# Minibinder design against a gammaproteobacterial TNT domain-containing protein

Target sequence: MGVDPRWVKSDGSPDWPTKANNGFDGGFDGPPRVAELQPGQTFDRYGGRFDEKGNFTDQGKFVAPKDVPFDQRALPDSSLKSPYQQYEVIKPIPEVNSGNAAPWFGKPGGGTQYQLPMSIDELLKEGFIKPIK

Starting binder sequence: GPKELLKELKQEDPELGERVKNLIFDVQSANPGEMQELVEDFISKLSQEQKEIAREVLKQYFKLEGEEEIAEYVMAIFEAQ

Predicted complex (target, then binder):
């Protein structure tokens, strides 16, 4: 498997990303900074699922600016089979953790990622974002 | 196959089966930090018996799907709990 050497101990066993390992909470390459997303900014996400009634739901909190190439997001290839959606910020979103994705799943990472203060579903319900193409 | 695994679990414990299915979909698009949070929260709501059942089903599911790296991470989180 193409696992970044930082996530493998010298004896070959796993060394999962954690705060104690490299400050990678949320999959960031180092500590993120706190930011506020402004109206007009866009981001997208692979994720979410359809419920029993066929309605799309997404409890995820991790997104990226939509121009970030997939391999810079450090997501598993299975993500490409997940639903994909783009969003536009309507009201300022405070308390966003912003930083670069750590290398993972054989991907180089390094792309900007945002950890939102609440889920996609909650942000939609509260009018902070709207779906776009 | 993996679909049969989930069907068998849902027949024996429909609530656990649905929770396992949802976890599988969520971790398949998660970064490592999100994966850790998802799995820890999932385990925190299980009895010890349910935890052992879920562990075996998840391990087999990801192996049958050829997602060995996801399987390793999920199992490591289970062991740490």
């Amino acid at each position: 498997m193409g696992v970044d050497p930082r996530w493998v101990k010298s004896d070959g066993s796993p060394d999962w990303p954690t705060k104690a390992n490299n400050g990678f909470d949320g999959g960031f390459d180092g500590p993120p900074r706190v930011a506020e997303l402004q109206p007009g900014q866009t981001f997208d996400r692979y994720g979410g699922r359809f419920d029993e009634k066929g309605n799309f739901t997404d409890q995820g909190k991790f997104v990226a600016p939509k121009d970030v190439p997939f391999d810079q997001r450090a997501l598993p290839d299975s993500s490409l089979k997940s639903p994909y959606q783009q969003y536009e910020v309507i009201k300022p979103i405070p308390e966003v953790n912003s930083g670069n994705a750590a290398p993972w799943f054989g991907k180089p990472g390094g792309g900007t990622q945002y950890q939102l203060p609440m889920s996609i579903d909650e942000l939609l319900k509260e009018g902070f974002i709207k779906p776009i193409k | 196959g993996p679909k049969e695994l989930l069907k068998e679990l849902k027949q024996e414990d429909p609530e656990l089966g649905e929770r396992v299915k949802n976890l599988i979909f969520d971790v398949q698009s998660a970064n490592p930090g999100e994966m850790q949070e998802l799995v820890e929260d999932f385990i925190s709501k299980l009895s010890q018996e349910q935890k052992e059942i879920a562990r075996e089903v998840l391990k087999q599911y990801f192996k049958l799907e050829g997602e060995e790296e996801i399987a390793e991470y999920v199992m490591a989180i289970f062991e740490a709990q």

All complexes were modelled, so the structures and binding outcomes are predictions rather than measurements.

## 1. Positions 25 and 34

The first candidate changed F to Y at position 25 and E to F at position 34. Binder F25 had rested on target R49, while E34 formed a salt bridge with target R45 and touched F62. All told, the variant was predicted to bind more weakly than the reference, the best design so far. Y25 still met R49, but F34 lay against G60 and F62 without the salt bridge, perhaps a poor site for a ring.

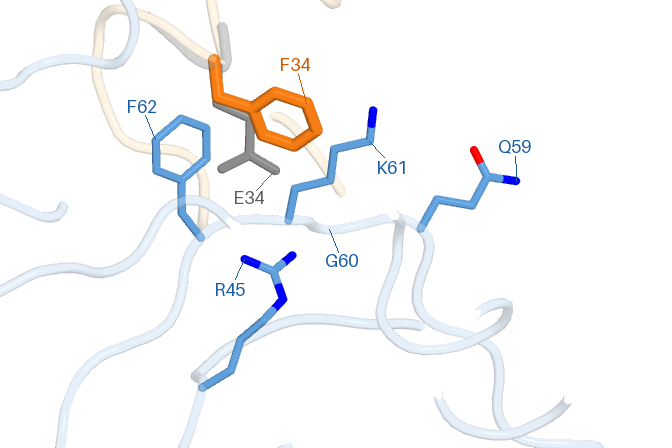
E to F at position 34 near target R45 and F62, with the old side chain gray, the new orange and target residues blue. Here and below, any dashes link polar atoms that lie close in one sampled model; a bond that most other predictions lack is treated as absent in the text.

## 2. Positions 31, 32 and 70

The mutations were N to L at position 31, P to T at 32 and I to H at 70. Binder N31 had grazed target A74, L75 and Q113, among others; P32 packed on target W104 and F105, and I70 on P76. The computed effect was strongly affinity-reducing. No reliable pose emerged, leaving the cause unresolved.

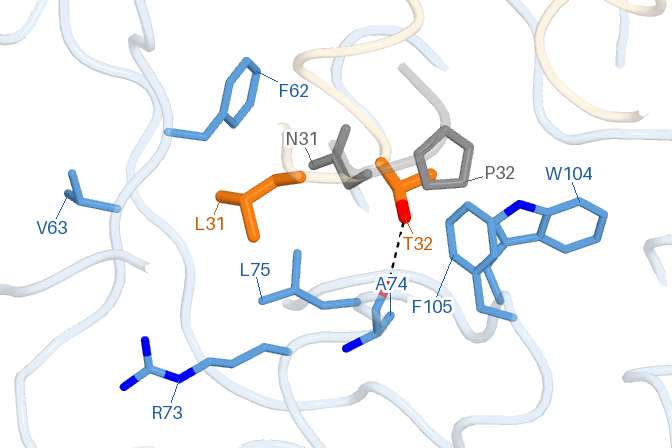
N to L at position 31 and P to T at 32, near target L75, W104 and F105.

## 3. Positions 69 and 72

E became D at position 69 and Q at 72, where the glutamates had respectively contacted target M1 and F105 and brushed W16. What this produced was essentially unaltered predicted binding. D69 only skimmed F105 and Q72 made no lasting contact, suggesting that neither glutamate contributed much.

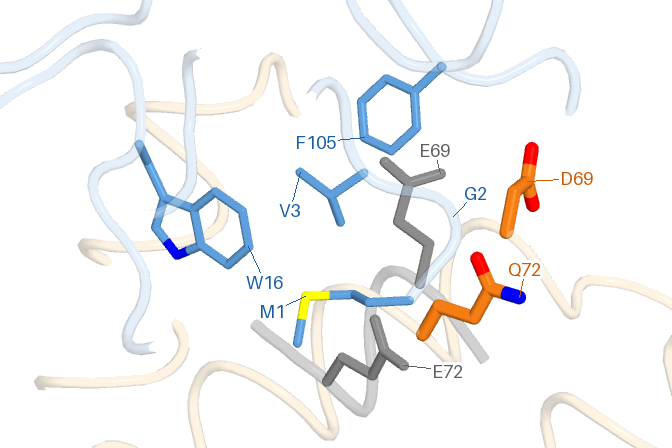
E to D at position 69 and E to Q at 72, near target M1, W16 and F105.

## 4. Positions 34, 69 and 76

This candidate combined E to D at position 34, E to P at 69 and A to G at 76. The original residues had met target R45 and F62, M1 and F105, and W16, respectively. Swapped into the reference, the mutations impaired predicted binding. D34 retained the salt bridge, but G76 left W16 and binder S29 left target S79. Proline and glycine may also have destabilized helix 5.

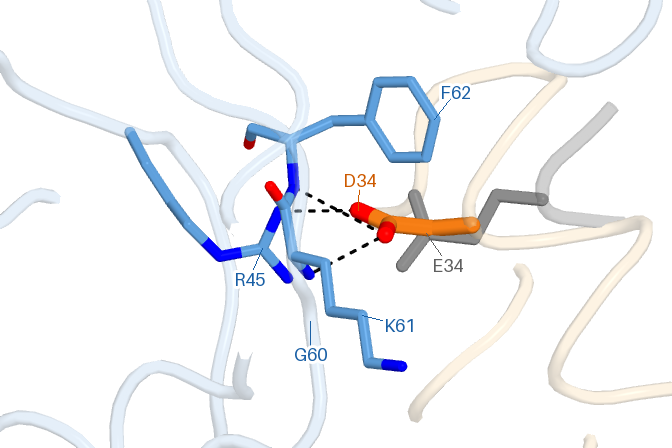
E to D at position 34, near target R45, K61 and F62.

## 5. Positions 33, 67 and 69

Here G to N at position 33, E to A at 67 and E to D at 69 were examined. Binder G33 had skimmed target G26 and G27, E67 skimmed S78, and E69 touched M1 and F105. Predicted binding was diminished, and the pose was uncertain. D69 had been tolerated earlier, which pointed tentatively to the other mutations.

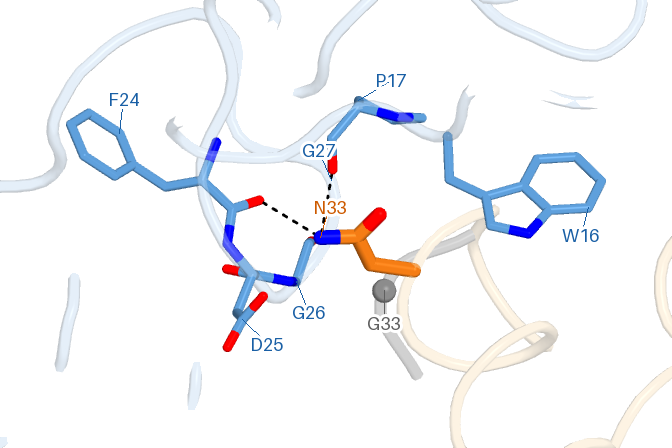
G to N at position 33, near target D25, G26 and G27.

## 6. Positions 30, 35 and 67

Leucine replaced A at position 30, M at 35 and E at 67. Binder A30 had lightly touched target L75, P76 and F105; M35 rested on F105, and E67 grazed S78. Overall, the variant was expected to bind more weakly. Without a dependable pose, no single leucine could be blamed.

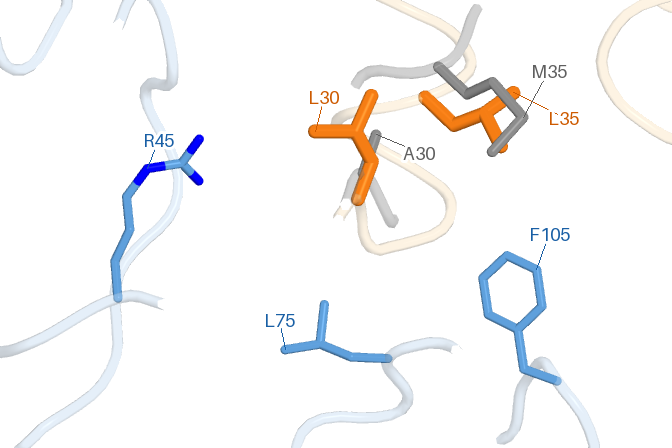
A to L at position 30 and M to L at 35, near target L75 and F105.

## 7. Position 73

Y was changed to P at position 73, in helix 5, where it had packed against target W16 and W104. The mutation was computed to be affinity-enhancing, and the candidate became the reference. P73 kept only the W16 contact, while binder D26 gained packing on target R49. The compact ring may have let the binder settle better, despite proline's tendency to disrupt helices.

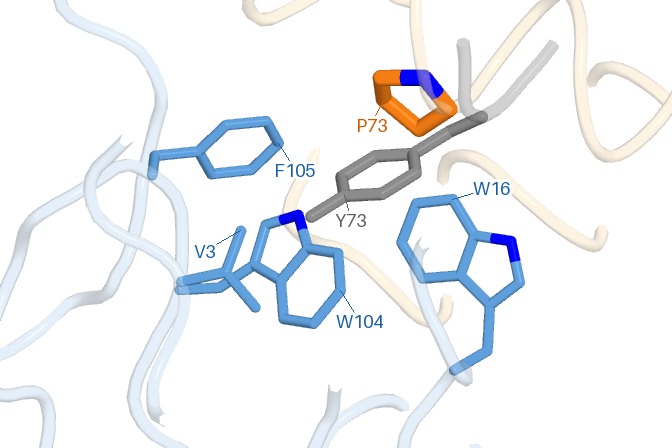
Y to P at position 73, near target W16 and W104.

## 8. Position 25

F to Q at position 25 replaced the helix 2 ring lying on target R49. The result was much the same predicted binding, and the reference stood. Q25 also packed on R49, so aromaticity appeared dispensable, although binder P32 lost contact with target P17.

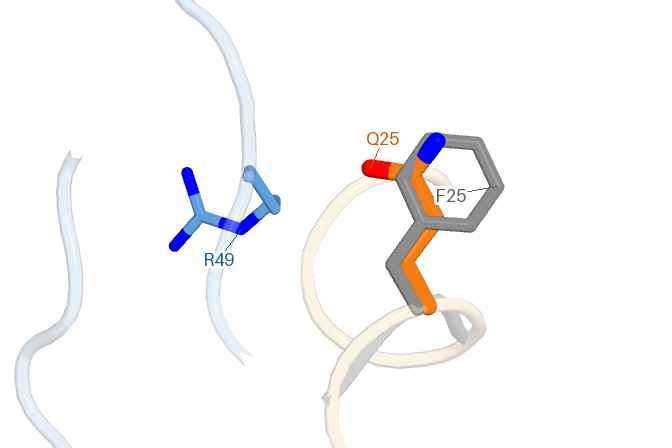
F to Q at position 25, beside target R49.

## 9. Positions 25, 26 and 30

The mutations were F to H at position 25, D to N at 26 and A to G at 30. Binder F25 and D26 had engaged target R49, the latter through a salt bridge, and A30 grazed L75, P76 and F105. Introduced into the reference, they severely impaired modelled binding. H25 gained a hydrogen bond to the target G48 backbone, but N26 lost R49. The missing charge pair or a more flexible loop at G30 may have been responsible.

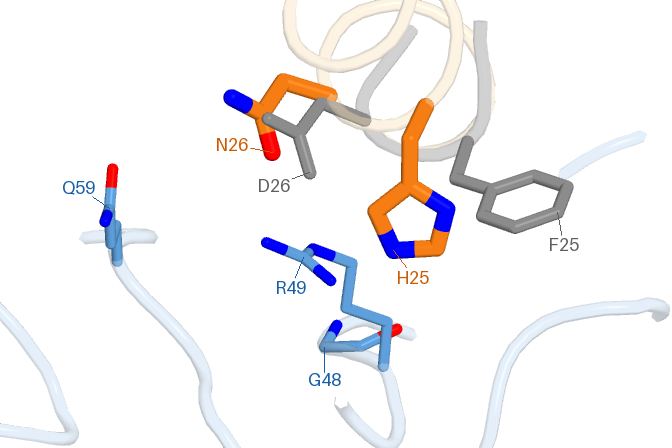
F to H at position 25 and D to N at 26, near target G48, R49 and Q59.

## 10. Positions 25, 33 and 77

This candidate tested F to M at position 25, G to K at 33 and I to K at 77. Binder F25 had touched target R49, G33 skimmed G26 and G27, and I77 had no stable partner. Predicted binding was largely unaffected. M25 kept R49 and K33 formed a salt bridge with target D25, but binder N31 lost a hydrogen bond to target Q113, possibly cancelling the gain.

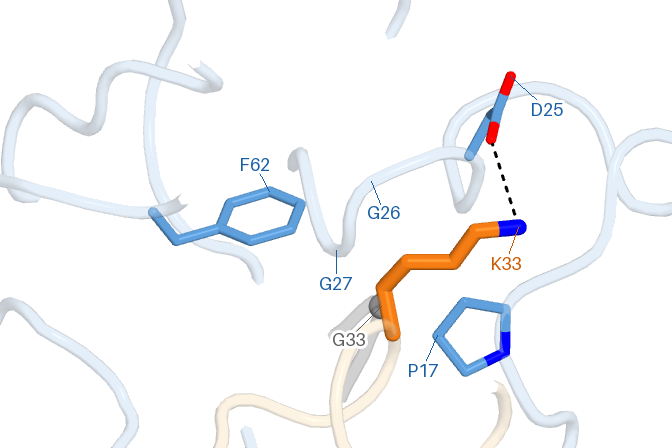
G to K at position 33, near target D25, G26 and F62.

## 11. Positions 28 and 69

Q became E at position 28, and E became L at 69. Binder Q28 had hydrogen-bonded through its backbone to target S78 and S79; E69 met target P76, F105 and the D77 backbone. On balance, the variant was predicted to bind less tightly. E28 kept most contacts, while L69 touched M1 and F105 but lost P76 and D77. The contacts did not reveal which mutation mattered.

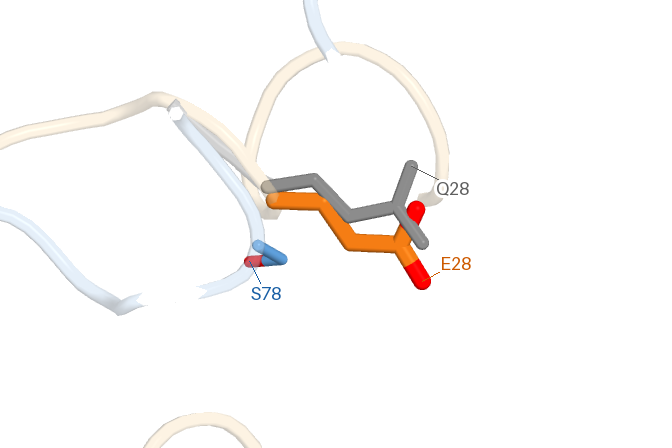
Q to E at position 28, beside target S78.

## 12. Positions 30 and 34

A to H at position 30 accompanied E to N at 34. The alanine had bordered target L75, P76 and F105, and the glutamate engaged R45 and F62. The pair was predicted to be sharply affinity-reducing. No trustworthy pose was obtained, though histidine may have crowded the loop.

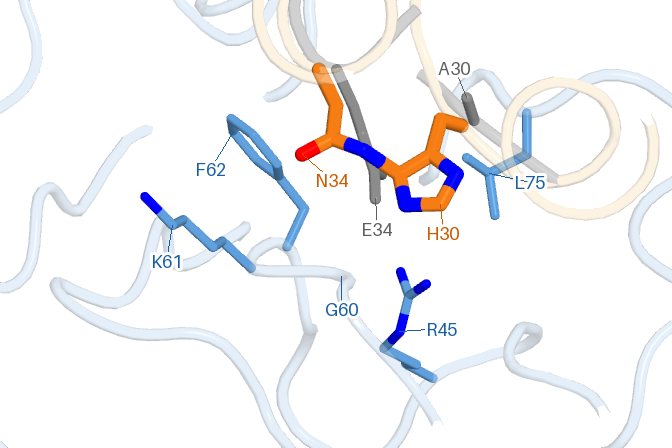
A to H at position 30 and E to N at 34, near target R45, F62 and L75.

## 13. Position 27

V was changed to P at position 27, a helix 2 site that only brushed target P76. This produced weaker predicted binding. Despite new hydrogen bonds elsewhere, binder N22 left target R49, and Q28 lost its packing on S78 and backbone pairing with S79. Proline probably distorted the helix carrying both residues.

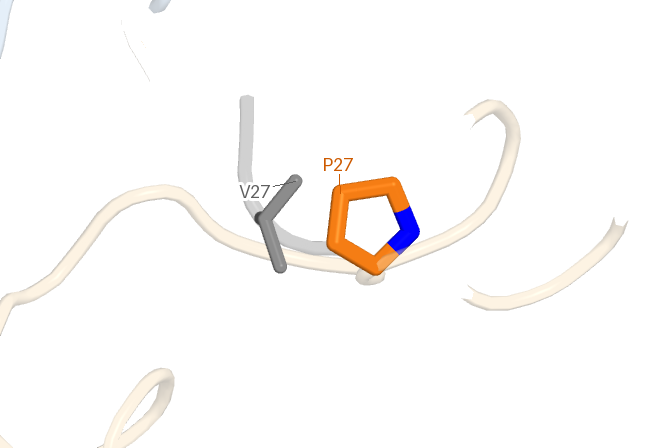
V to P at position 27, with no target residue close enough to be drawn.

## 14. Positions 22 and 72

The mutations were N to Y at position 22, which had packed on target R49, and E to Q at 72, which lacked a steady partner. Placed in the reference, they impaired computed binding. Y22 still touched R49, and Q72 grazed target M1 and P14. The earlier tolerance of Q72 cast suspicion on tyrosine, but the contacts offered no explanation.

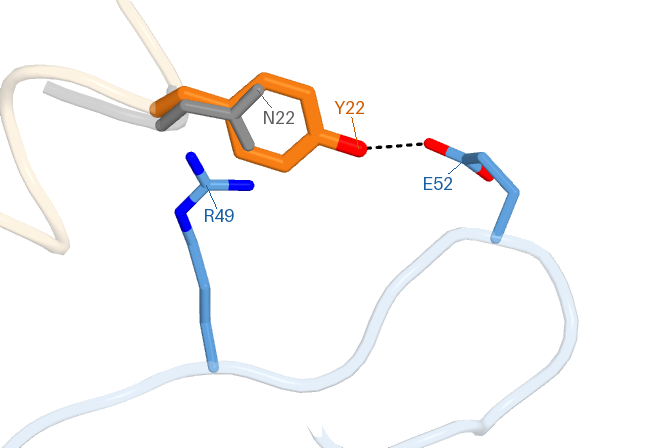
N to Y at position 22, near target R49 and E52.

## 15. Position 30

Here A to V at position 30 was examined alone, in the loop bordering target L75, P76 and F105. Predicted binding was greatly diminished. V30 made the same faint contacts, which did not explain the loss. Since candidates with leucine, glycine and histidine had also fared poorly, the loop probably depended on alanine's size and backbone preferences.

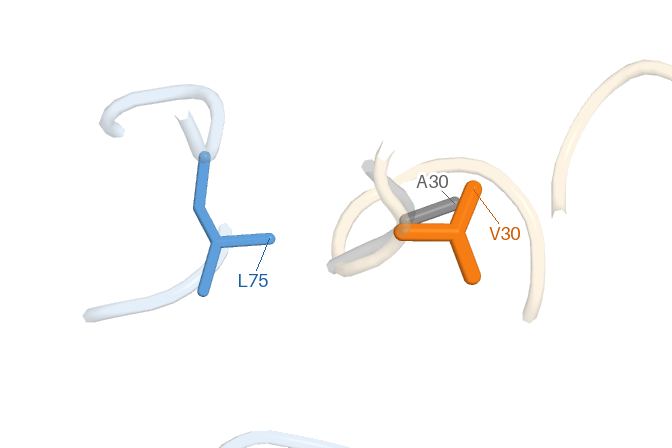
A to V at position 30, beside target L75.

## 16. Position 34

E became Y at position 34, in helix 3, where it had engaged target R45 and F62. All told, this variant was predicted to bind far more weakly. Y34 kept F62 but not R45, and binder D26 and M35 lost packing on target R49 and F105, respectively. As with phenylalanine, a bulky ring probably disturbed the fit.

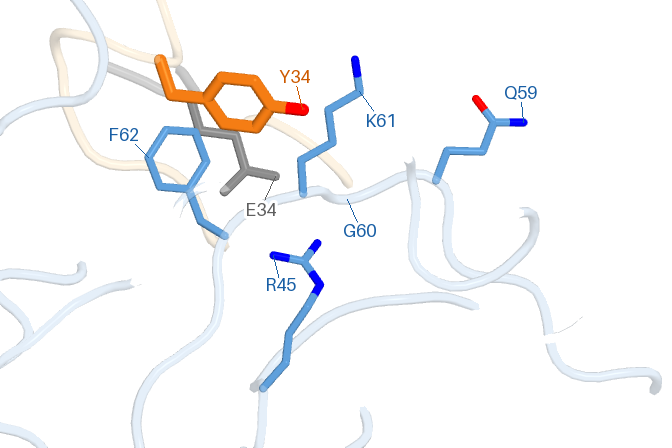
E to Y at position 34, near target R45 and F62.

## 17. Positions 32 and 33

P to G at position 32 was paired with G to D at 33. The proline had packed on target P17, W104 and F105, and the glycine skimmed G26 and G27. The modelled effect was affinity-reducing. G32 hardly reached the aromatic residues, and D33, although hydrogen-bonded to the G26 backbone, approached the like-charged target D25. Lost packing and repulsion were both plausible causes.

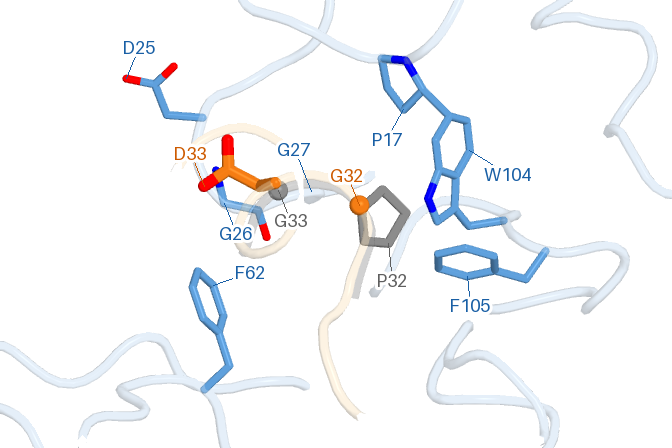
P to G at position 32 and G to D at 33, near target D25, W104 and F105.

## 18. Positions 36 and 37

Q became H at position 36, and E became N at 37. These helix 3 residues had only brushed the target, Q36 at T18 and E37 at F62 and Q115. Together they produced tighter predicted binding and a new reference. H36 packed on target W16 and T18, and N37 hydrogen-bonded to target D25. The added packing, or removing a negative charge near D25, may have outweighed contacts lost by binder D26 and N31.

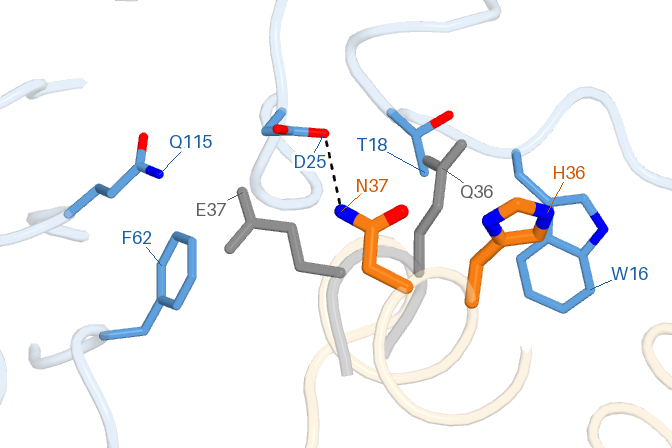
Q to H at position 36 and E to N at 37, near target W16, T18 and D25.

## 19. Positions 34, 67 and 69

E was changed to Q at position 34, L at 67 and V at 69. In this reference, binder E34 touched target F62 without the R45 salt bridge, and E67 grazed S78. E69 met target P76, F105 and K107 but lay near the acidic D77. Swapped in, the mutations boosted predicted binding and were retained. Q34 kept F62 and hydrogen-bonded to target Q113, V69 packed on F105, and L67 made no steady contact. The pose shifted, with binder E18 replacing D26 as the salt-bridge partner of target R49. Relief of repulsion may have helped, but no mutation was isolated.

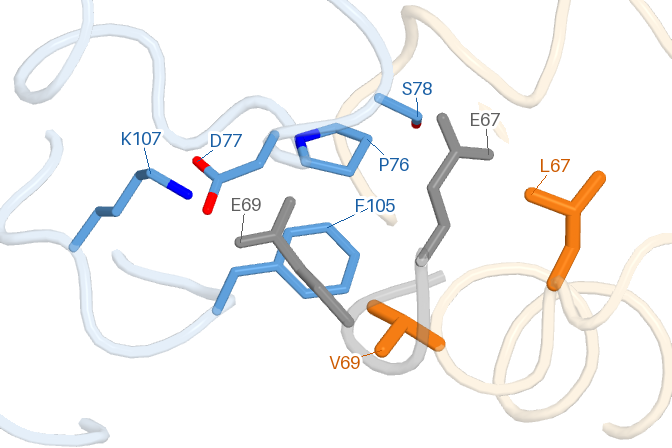
E to V at position 69 and E to L at 67, near target D77, S78 and F105.

## What the predictions favor

Candidate 19 was the best overall, with a confidently modelled interface and far stronger predicted binding than the start. It carried Q34, H36, N37, L67, V69 and P73.

Final binder sequence: GPKELLKELKQEDPELGERVKNLIFDVQSANPGQMHNLVEDFISKLSQEQKEIAREVLKQYFKLEGLEVIAEPVMAIFEAQ

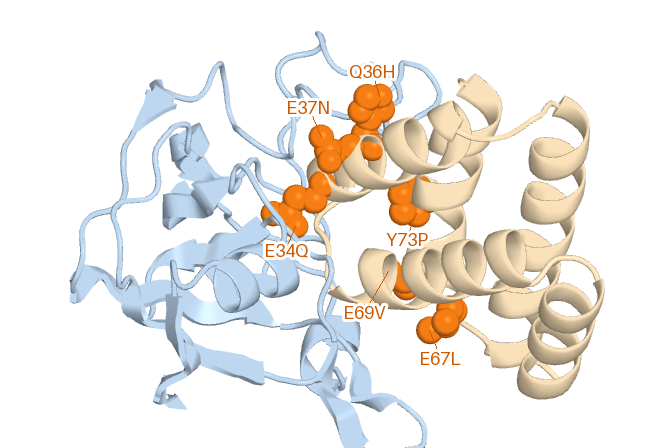
The final complex, with the target pale blue, the binder pale orange and side chains differing from the start as orange spheres.

The predictions favored compact or aliphatic side chains against the target's aromatic residues: binder P32 on W16, W104 and F105, M35 and V69 on F105, and P73 and A76 on W16. Of the retained mutations, only P73 was tested alone. Neutral polar residues suited the neighboring surface, with binder N31 and Q34 bonding to target Q113, H36 to the T18 backbone, and N37 resting on F62.

Helix 2 supplied an acidic partner for target R49 and backbone hydrogen bonds from Q28 to target S78 and S79, while position 25 accepted phenylalanine, glutamine or methionine. The clearest things to avoid were replacing binder A30, an aromatic ring at 34 and proline at 27. Evidence from combined mutations also argued against replacing binder P32 or placing an acid near target D25.